# Designing a minibinder against FlgC

FlgC is a rod protein of the bacterial flagellar basal body.

Target sequence: MSLDRIFNIAGSALNAQTTRMNTTASNLANAGTVSGNEGEAFRAKRAMFKTILDQQTKSHEQGYAGGVRVEKITDDPAPIRKMSDPGNPMADKEGYVYLANVNEMTEMVEMMSASRSYQNNVEVVNTTRQMLMRTIDIIKT

The site is almost entirely helical and spans two stretches of the target, Leu14 to Gly32 and Glu104 to Asn126. It mixes methionines and other nonpolar residues with polar and charged ones.

Starting binder: DKQFDEYADVLEFTLKAIIIEKGISEERGKKAQKEFNKIRNSDDSPKEKLVKILRLLVSVANQ

Co-folded model of the target and the binder:
Amino acid sequence: MSLDRIFNIAGSALNAQTTRMNTTASNLANAGTVSGNEGEAFRAKRAMFKTILDQQTKSHEQGYAGGVRVEKITDDPAPIRKMSDPGNPMADKEGYVYLANVNEMTEMVEMMSASRSYQNNVEVVNTTRQMLMRTIDIIKT
Amino acid sequence: DKQFDEYADVLEFTLKAIIIEKGISEERGKKAQKEFNKIRNSDDSPKEKLVKILRLLVSVANQ
Repeated sequence: MSLDRIFNIAGSALNAQTTRMNTTASNLANAGTVSGNEGEAFRAKRAMFKTILDQQTKSHEQGYAGGVRVEKITDDPAPIRKMSDPGNPMADKEGYVYLANVNEMTEMVEMMSASRSYQNNVEVVNTTRQMLMRTIDIIKT
Repeated sequence: DKQFDEYADVLEFTLKAIIIEKGISEERGKKAQKEFNKIRNSDDSPKEKLVKILRLLVSVANQ
């Protein structure tokens, strides 16, 4: 494993965690929104990640991966629910409003997971940099 | 929210990690920390604060 691969793996992971934080922010901002029809209801966004295969590693029997990247942002498949709220200006003519399919507790967990993963990936990068600096110092001695 | 302070503490550590990784100058890092503190101490609801903090983190990470 080369130092270039370590930094590329950590960099792609940091990018992934930033994307997760961004989608979580959007989901939380929309958690309480309602609409007058199901098609306009906010759907929670999910980042889908794909393993990046290194050409040097994709022929190995161990299936070594070179990092991750965001493949796409997709809608959460959970069904849109409706609620009778005829006094609501957004209600349809049957008196229903349509709720975002955002679960705030799930978004809090995602927030914490992305945040912790970011911290851990920075630690990996910093440790690798420190090991490199120590190796340079040994050579100079 | 009774758990907001725990969330905010983790997000503050994450901000500091972003500043280190991106090599953000001392002046710009202090600006980001001041903005974090402003959001945390604001009159916004806990959810509004978390959204604003997350947006701040993403913004700093993309500098």

This 63-residue minibinder meets the site with its first and third helices. Each step compares a change in the binder with the baseline, the best design up to that point. All structures and effects come from computation, and none is an experimental measurement.

## Step 1: N62L

Is N62L bad news for predicted binding?

Result: No, it is very good news, and the variant becomes the baseline. Near the end of the binder's third helix, Asn62 only grazes target Thr18, whereas leucine rests against it. That contact may help, but so may leucine's greater readiness to form a helix.

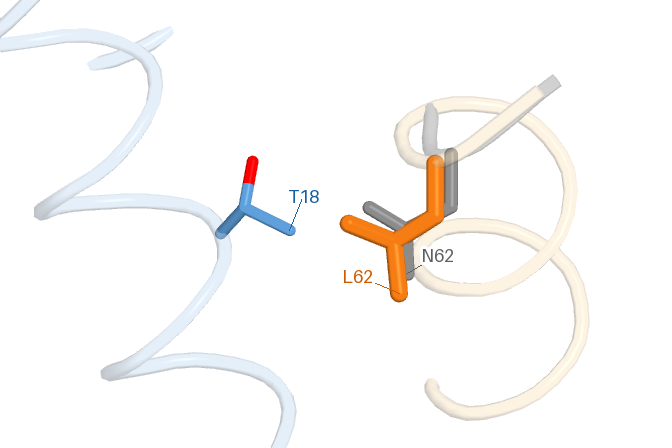
N62L beside target Thr18, with the old side chain gray, the new one orange and target residues blue. The close-ups each come from a single predicted structure, whose polar contacts are dashed; the text counts only contacts that most of the models share.

## Step 2: Y7A

How should Y7A rank against the baseline in modelled binding?

Result: Far below it, so tyrosine stays. From the first helix, binder Tyr7 lies across target Met108, Met111 and Met112. Alanine just reaches the last two. Methionines offer a pliable, greasy surface, and a lone methyl group probably leaves too much of it uncovered.

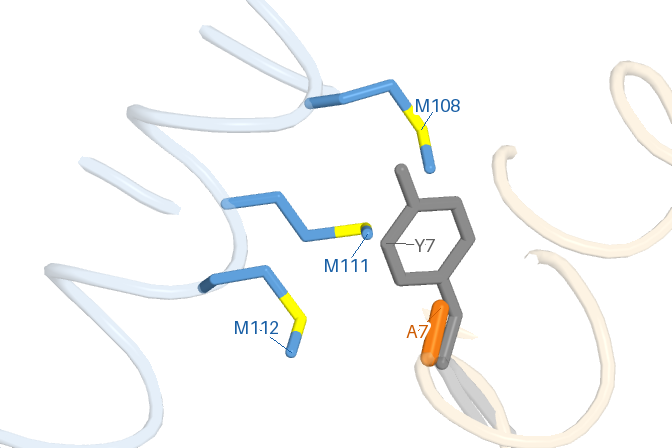
Y7A with target Met108, Met111 and Met112.

## Step 3: V51T

Is predicted binding better after V51T, or not?

Result: Not. It is much worse, and valine is kept. Binder Val51, in the third helix, sits against target Leu28 and Ala29, while threonine retains only Ala29. The two side chains have nearly the same shape, so the likely cost is placing a hydroxyl on a nonpolar patch.

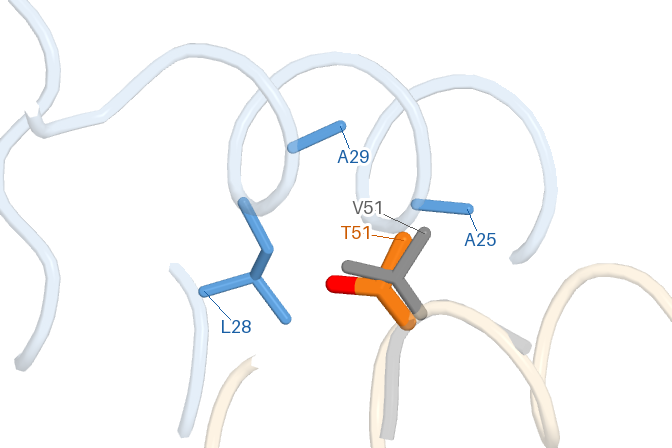
V51T with target Ala25, Leu28 and Ala29.

## Step 4: L11I

Which is expected to bind more strongly, L11I or the baseline?

Result: The baseline, by a wide margin. Binder Leu11, in the first helix, contacts target Met111. The isoleucine variant cannot be placed reliably, so its contacts are unknown. Isoleucine is equally greasy but branches closer to the backbone, which suggests that shape matters here.

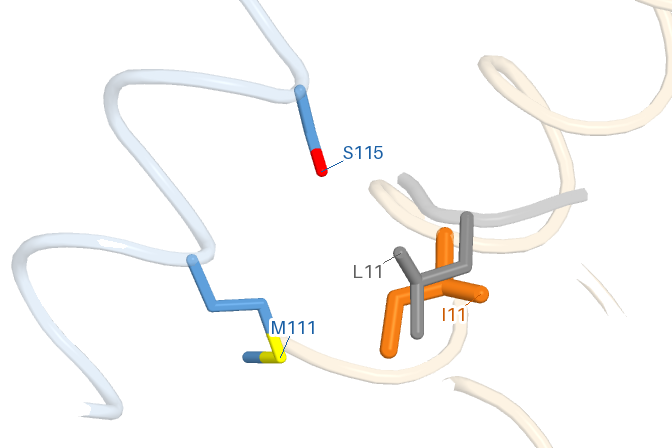
L11I with target Met111 and Ser115.

## Step 5: L11Y

Is L11Y a weaker or stronger partner for the target?

Result: Much weaker, the prediction says, and it is dropped. No dependable bound arrangement emerges to replace the contact between binder Leu11 and target Met111. A long, rigid aromatic side chain may simply not fit the space that leucine occupies.

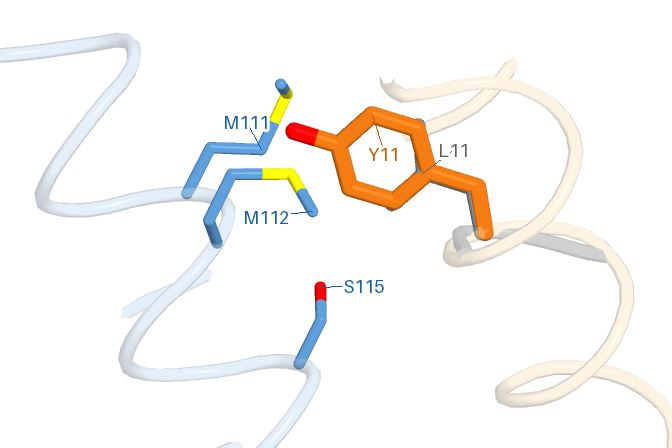
L11Y laid onto the earlier design's pose, with target Met111, Met112 and Ser115.

## Step 6: L11H

Is complex formation favored or disfavored by L11H?

Result: Strongly disfavored in the model, so binder Leu11 remains. The placement is again uncertain. Histidine brings a flat, polar ring to the position facing target Met111. Together, the three replacements suggest a need for both leucine's shape and its nonpolar character.

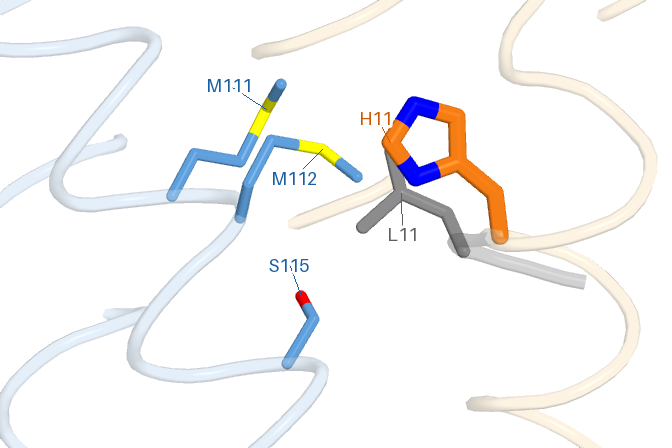
L11H laid onto the earlier design's pose, with target Met111, Met112 and Ser115.

## Step 7: A17V

Does A17V spell bad news for computed binding?

Result: Yes, and the change is set aside. Binder Ala17, in the first helix, touches target Val122, and valine adds target Tyr118 and Gln119. More contact is not necessarily a better fit: the branched side chain may crowd the helices, and it favors helix formation less than alanine.

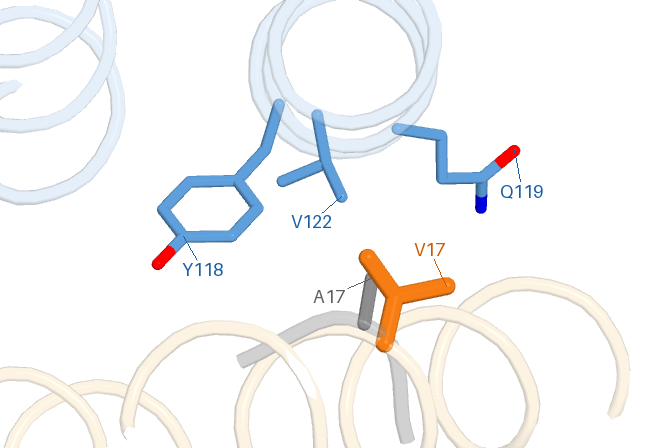
A17V with target Tyr118, Gln119 and Val122.

## Step 8: L54F

Where does L54F rank against the baseline in predicted binding?

Result: Far below, leaving the baseline unchanged. From the third helix, binder Leu54 nestles among target Met21, Thr24, Ala25 and Met111, bridging both stretches of the site. Phenylalanine yields no trustworthy model of the complex. Its ring is plausibly too bulky for this hollow.

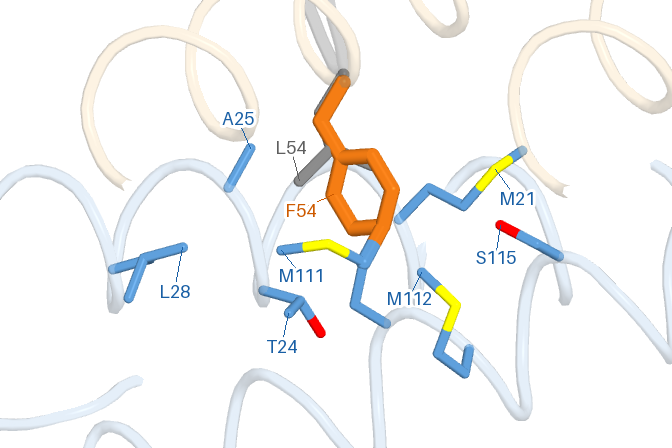
L54F with target Met21, Thr24, Ala25, Leu28, Met111, Met112 and Ser115.

## Step 9: F13E

Is modelled binding better after F13E, or not?

Result: Better, yes, and F13E joins N62L in the baseline. Binder Phe13, in the first helix, leans on target Gln119, which glutamate hardly reaches. The contacts do not explain the gain. A polar side chain may be more comfortable than a greasy ring beside this polar part of the target.

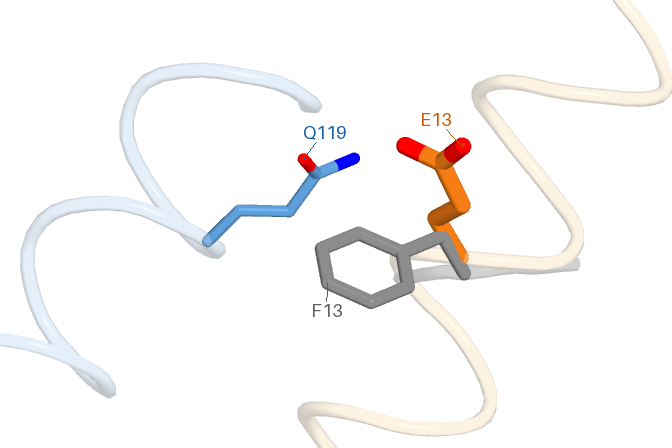
F13E beside target Gln119.

## Step 10: L54N

Between L54N and the baseline, which has the stronger predicted binding?

Result: The baseline, by far. Asparagine keeps leucine's contacts with target Met21, Ala25 and Met111 and hydrogen-bonds to the Met21 backbone, but loses Thr24. Elsewhere, binder Lys47 gains target Leu28, while binder Tyr7 loses target Met111. One hydrogen bond apparently cannot repay putting an amide in a largely nonpolar hollow.

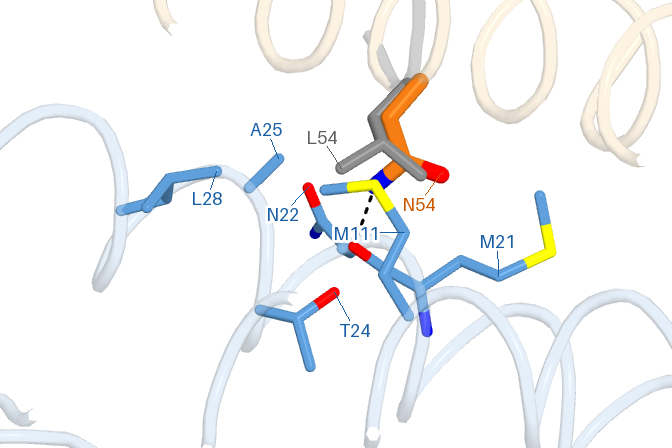
L54N with target Met21, Asn22, Thr24, Ala25, Leu28 and Met111.

## Step 11: Y7A

On the baseline that now carries F13E, does Y7A make a weaker or stronger partner?

Result: Weaker, as computed, so tyrosine stays again. Alanine only brushes target Met108, Met111 and Met112, all of which tyrosine covers, and binder Leu11 loses its contact with target Met112. The penalty is smaller than in step 2 but also suggests a need for bulk.

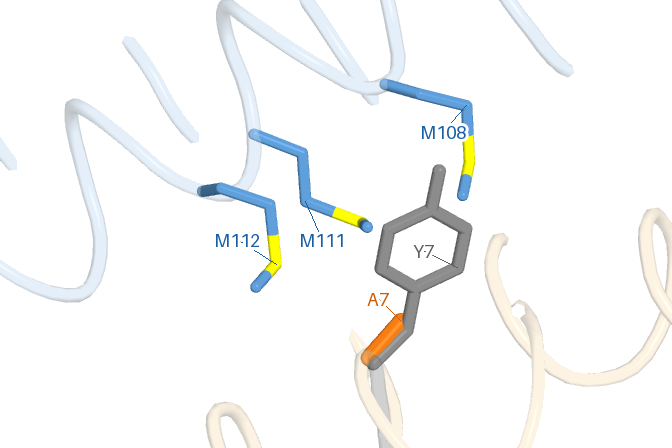
Y7A with target Met108, Met111 and Met112.

## Step 12: Y7M

Does Y7M favor or disfavor formation of the complex?

Result: Neither; the prediction is about the same, and the baseline keeps tyrosine. Methionine preserves the contacts with target Met108, Met111 and Met112. Read alongside the alanine results, this implies that binder position 7 needs nonpolar reach, while the ring and hydroxyl are optional.

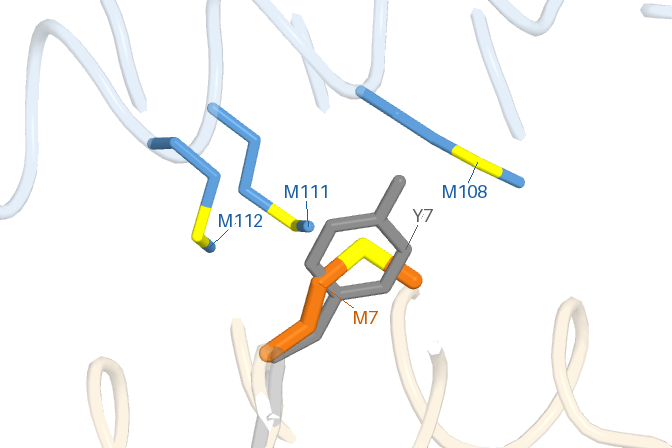
Y7M with target Met108, Met111 and Met112.

## Step 13: L62Q

Is L62Q bad news for expected binding?

Result: No, neither good nor bad, and leucine stays. Glutamine makes only glancing contact with target Thr18, and binder Ala17 loses target Gln119. Asparagine also only grazed Thr18, so that contact alone cannot explain step 1. Leucine and glutamine both suit helices better than asparagine, which may be the common factor.

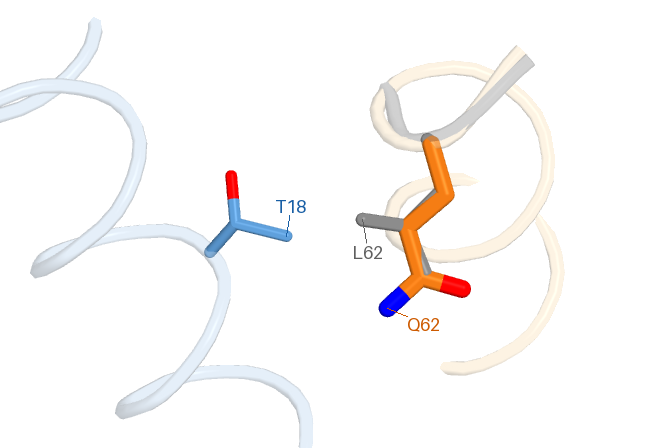
L62Q beside target Thr18.

## Step 14: L50F

How does L50F rank against the baseline in computed binding?

Result: About level, so it is not adopted. At binder position 50, in the third helix, phenylalanine meets target Met108 and Met111 just as leucine does. Binder Leu57 also gains contact with target Met21. There seems to be room for a ring here, unlike at binder position 54.

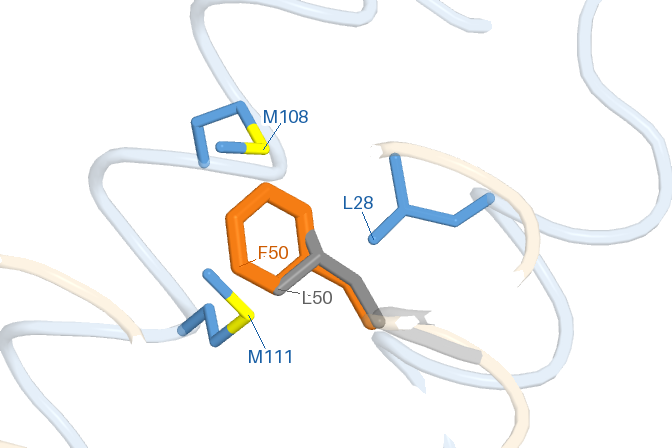
L50F with target Leu28, Met108 and Met111.

## Step 15: E13T

Does E13T improve predicted binding, or not?

Result: Not better; essentially unchanged, and glutamate is retained. Threonine sits more closely against target Gln119, while binder Ala17 loses its contact with that residue. The gain in step 9 therefore seems not to require a negative charge. Replacing phenylalanine with something smaller and polar may be enough.

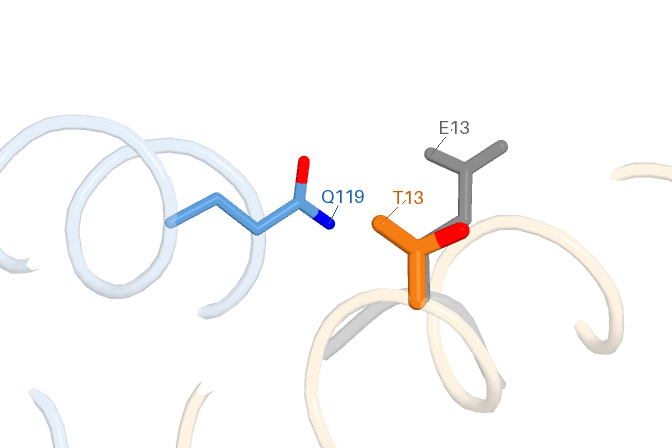
E13T beside target Gln119.

## Step 16: R55D

Rank R55D against the baseline: which is modelled to bind more strongly?

Result: The baseline, which keeps arginine. Binder Arg55, in the third helix, skims target Ala25 and Ala29. Aspartate skims only Ala25, and binder Ala17 gains target Tyr118. Such light contacts do not explain the decline well. The reversed charge or aspartate's poor fit to a helix could be responsible.

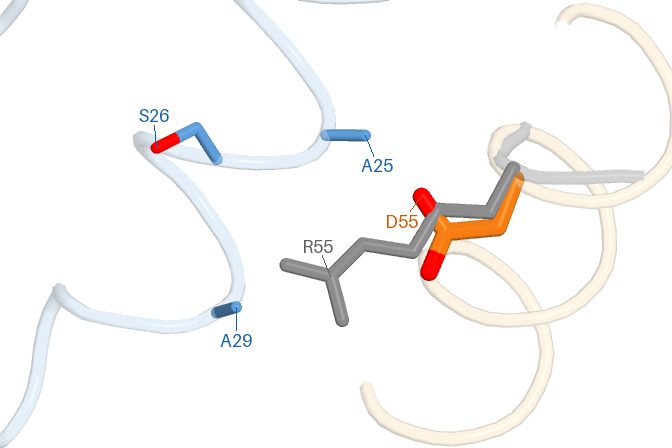
R55D with target Ala25, Ser26 and Ala29.

## Step 17: A17E

Does A17E make the binder a weaker or stronger partner?

Result: Far weaker, by prediction, and alanine stays. Binder Ala17 lies against target Gln119 and Val122, but the glutamate variant has no reliable placement. Both replacements tried here are larger than alanine, suggesting limited room, and burying a charge beside target Val122 could add to the cost.

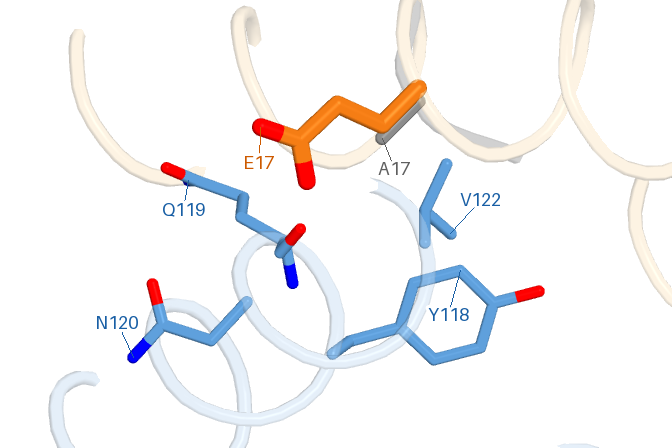
A17E laid onto the earlier design's pose, with target Tyr118, Gln119, Asn120 and Val122.

## Step 18: V58N

Is complex formation favored or disfavored by V58N?

Result: Disfavored in the calculation, so valine is kept. Binder Val58, in the third helix, contacts target Met21 and Asn22, while asparagine holds only Asn22. Binder Leu62 also loses target Thr18, although binder Thr14 and Ala17 gain target Met21 and Tyr118, respectively. Methionine probably prefers the nonpolar neighbor at this position.

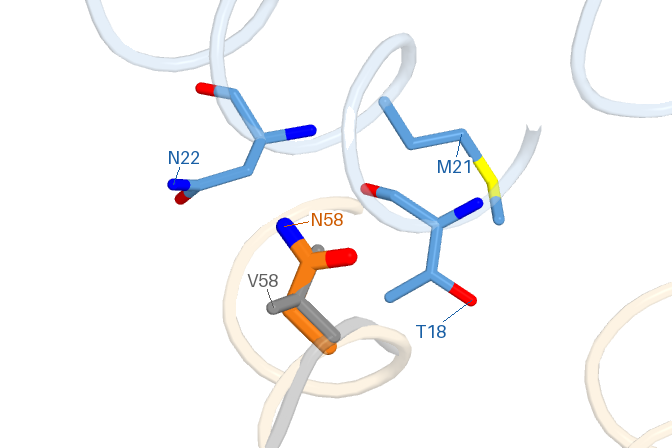
V58N with target Thr18, Met21 and Asn22.

## Step 19: I20A

Would I20A be bad news for predicted binding?

Result: No, neither good nor bad, and the baseline stands. Binder Ile20, in the first helix, scarcely reaches target Asn126, and alanine makes no lasting target contact. Binder Leu57 gains target Met21, while binder Ala17 loses target Gln119. This side chain appears to contribute little to the interface.

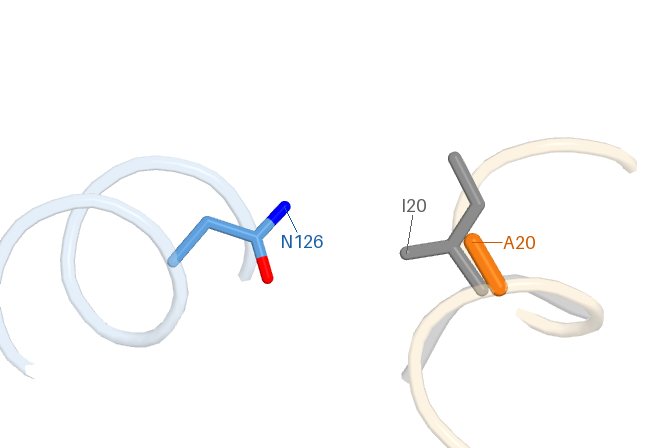
I20A beside target Asn126.

## The final design

The best design is F13E/N62L. It is predicted to bind far better than the starting binder, and its interface is modelled with confidence.

Final sequence: DKQFDEYADVLEETLKAIIIEKGISEERGKKAQKEFNKIRNSDDSPKEKLVKILRLLVSVALQ

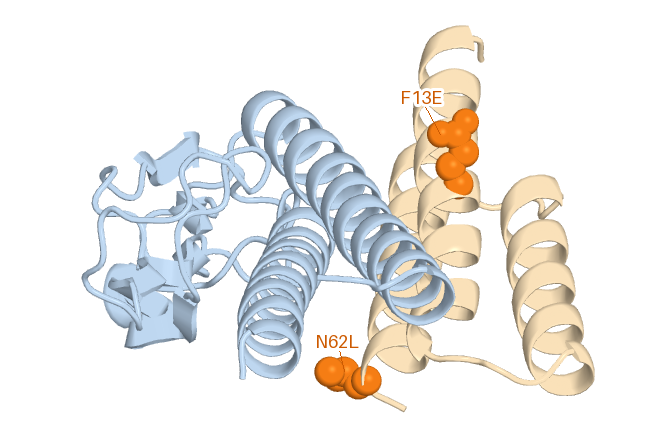
The whole final complex, with the target pale blue, the binder pale orange and the side chains changed by F13E/N62L as orange spheres.

## What FlgC wants from a binder

The predictions favor well-fitted nonpolar side chains over target Met21, Leu28, Met108, Met111 and Met112. Binder positions 11 and 54 favor leucine over every replacement tried. Binder position 7 needs reach, from tyrosine or methionine, and position 50 accepts leucine or phenylalanine. Valine suits binder positions 51 and 58, and small alanine suits position 17.

Polar contacts accompany this core in the model. Binder Thr14 hydrogen-bonds to target Gln119 and the Ser115 backbone, the backbone of binder Val10 bonds to target Gln119, and binder Lys47 forms a salt bridge with target Glu104. These binder residues were never changed, so their importance is untested.

Elsewhere on the binder, the predictions favor polar glutamate or threonine at 13, leucine or glutamine at 62, and arginine over aspartate at 55, while position 20 tolerates trimming. They argue against shrinking position 7 to alanine, enlarging 17, placing rings at 11 or 54, and putting polar groups at 51, 54 or 58.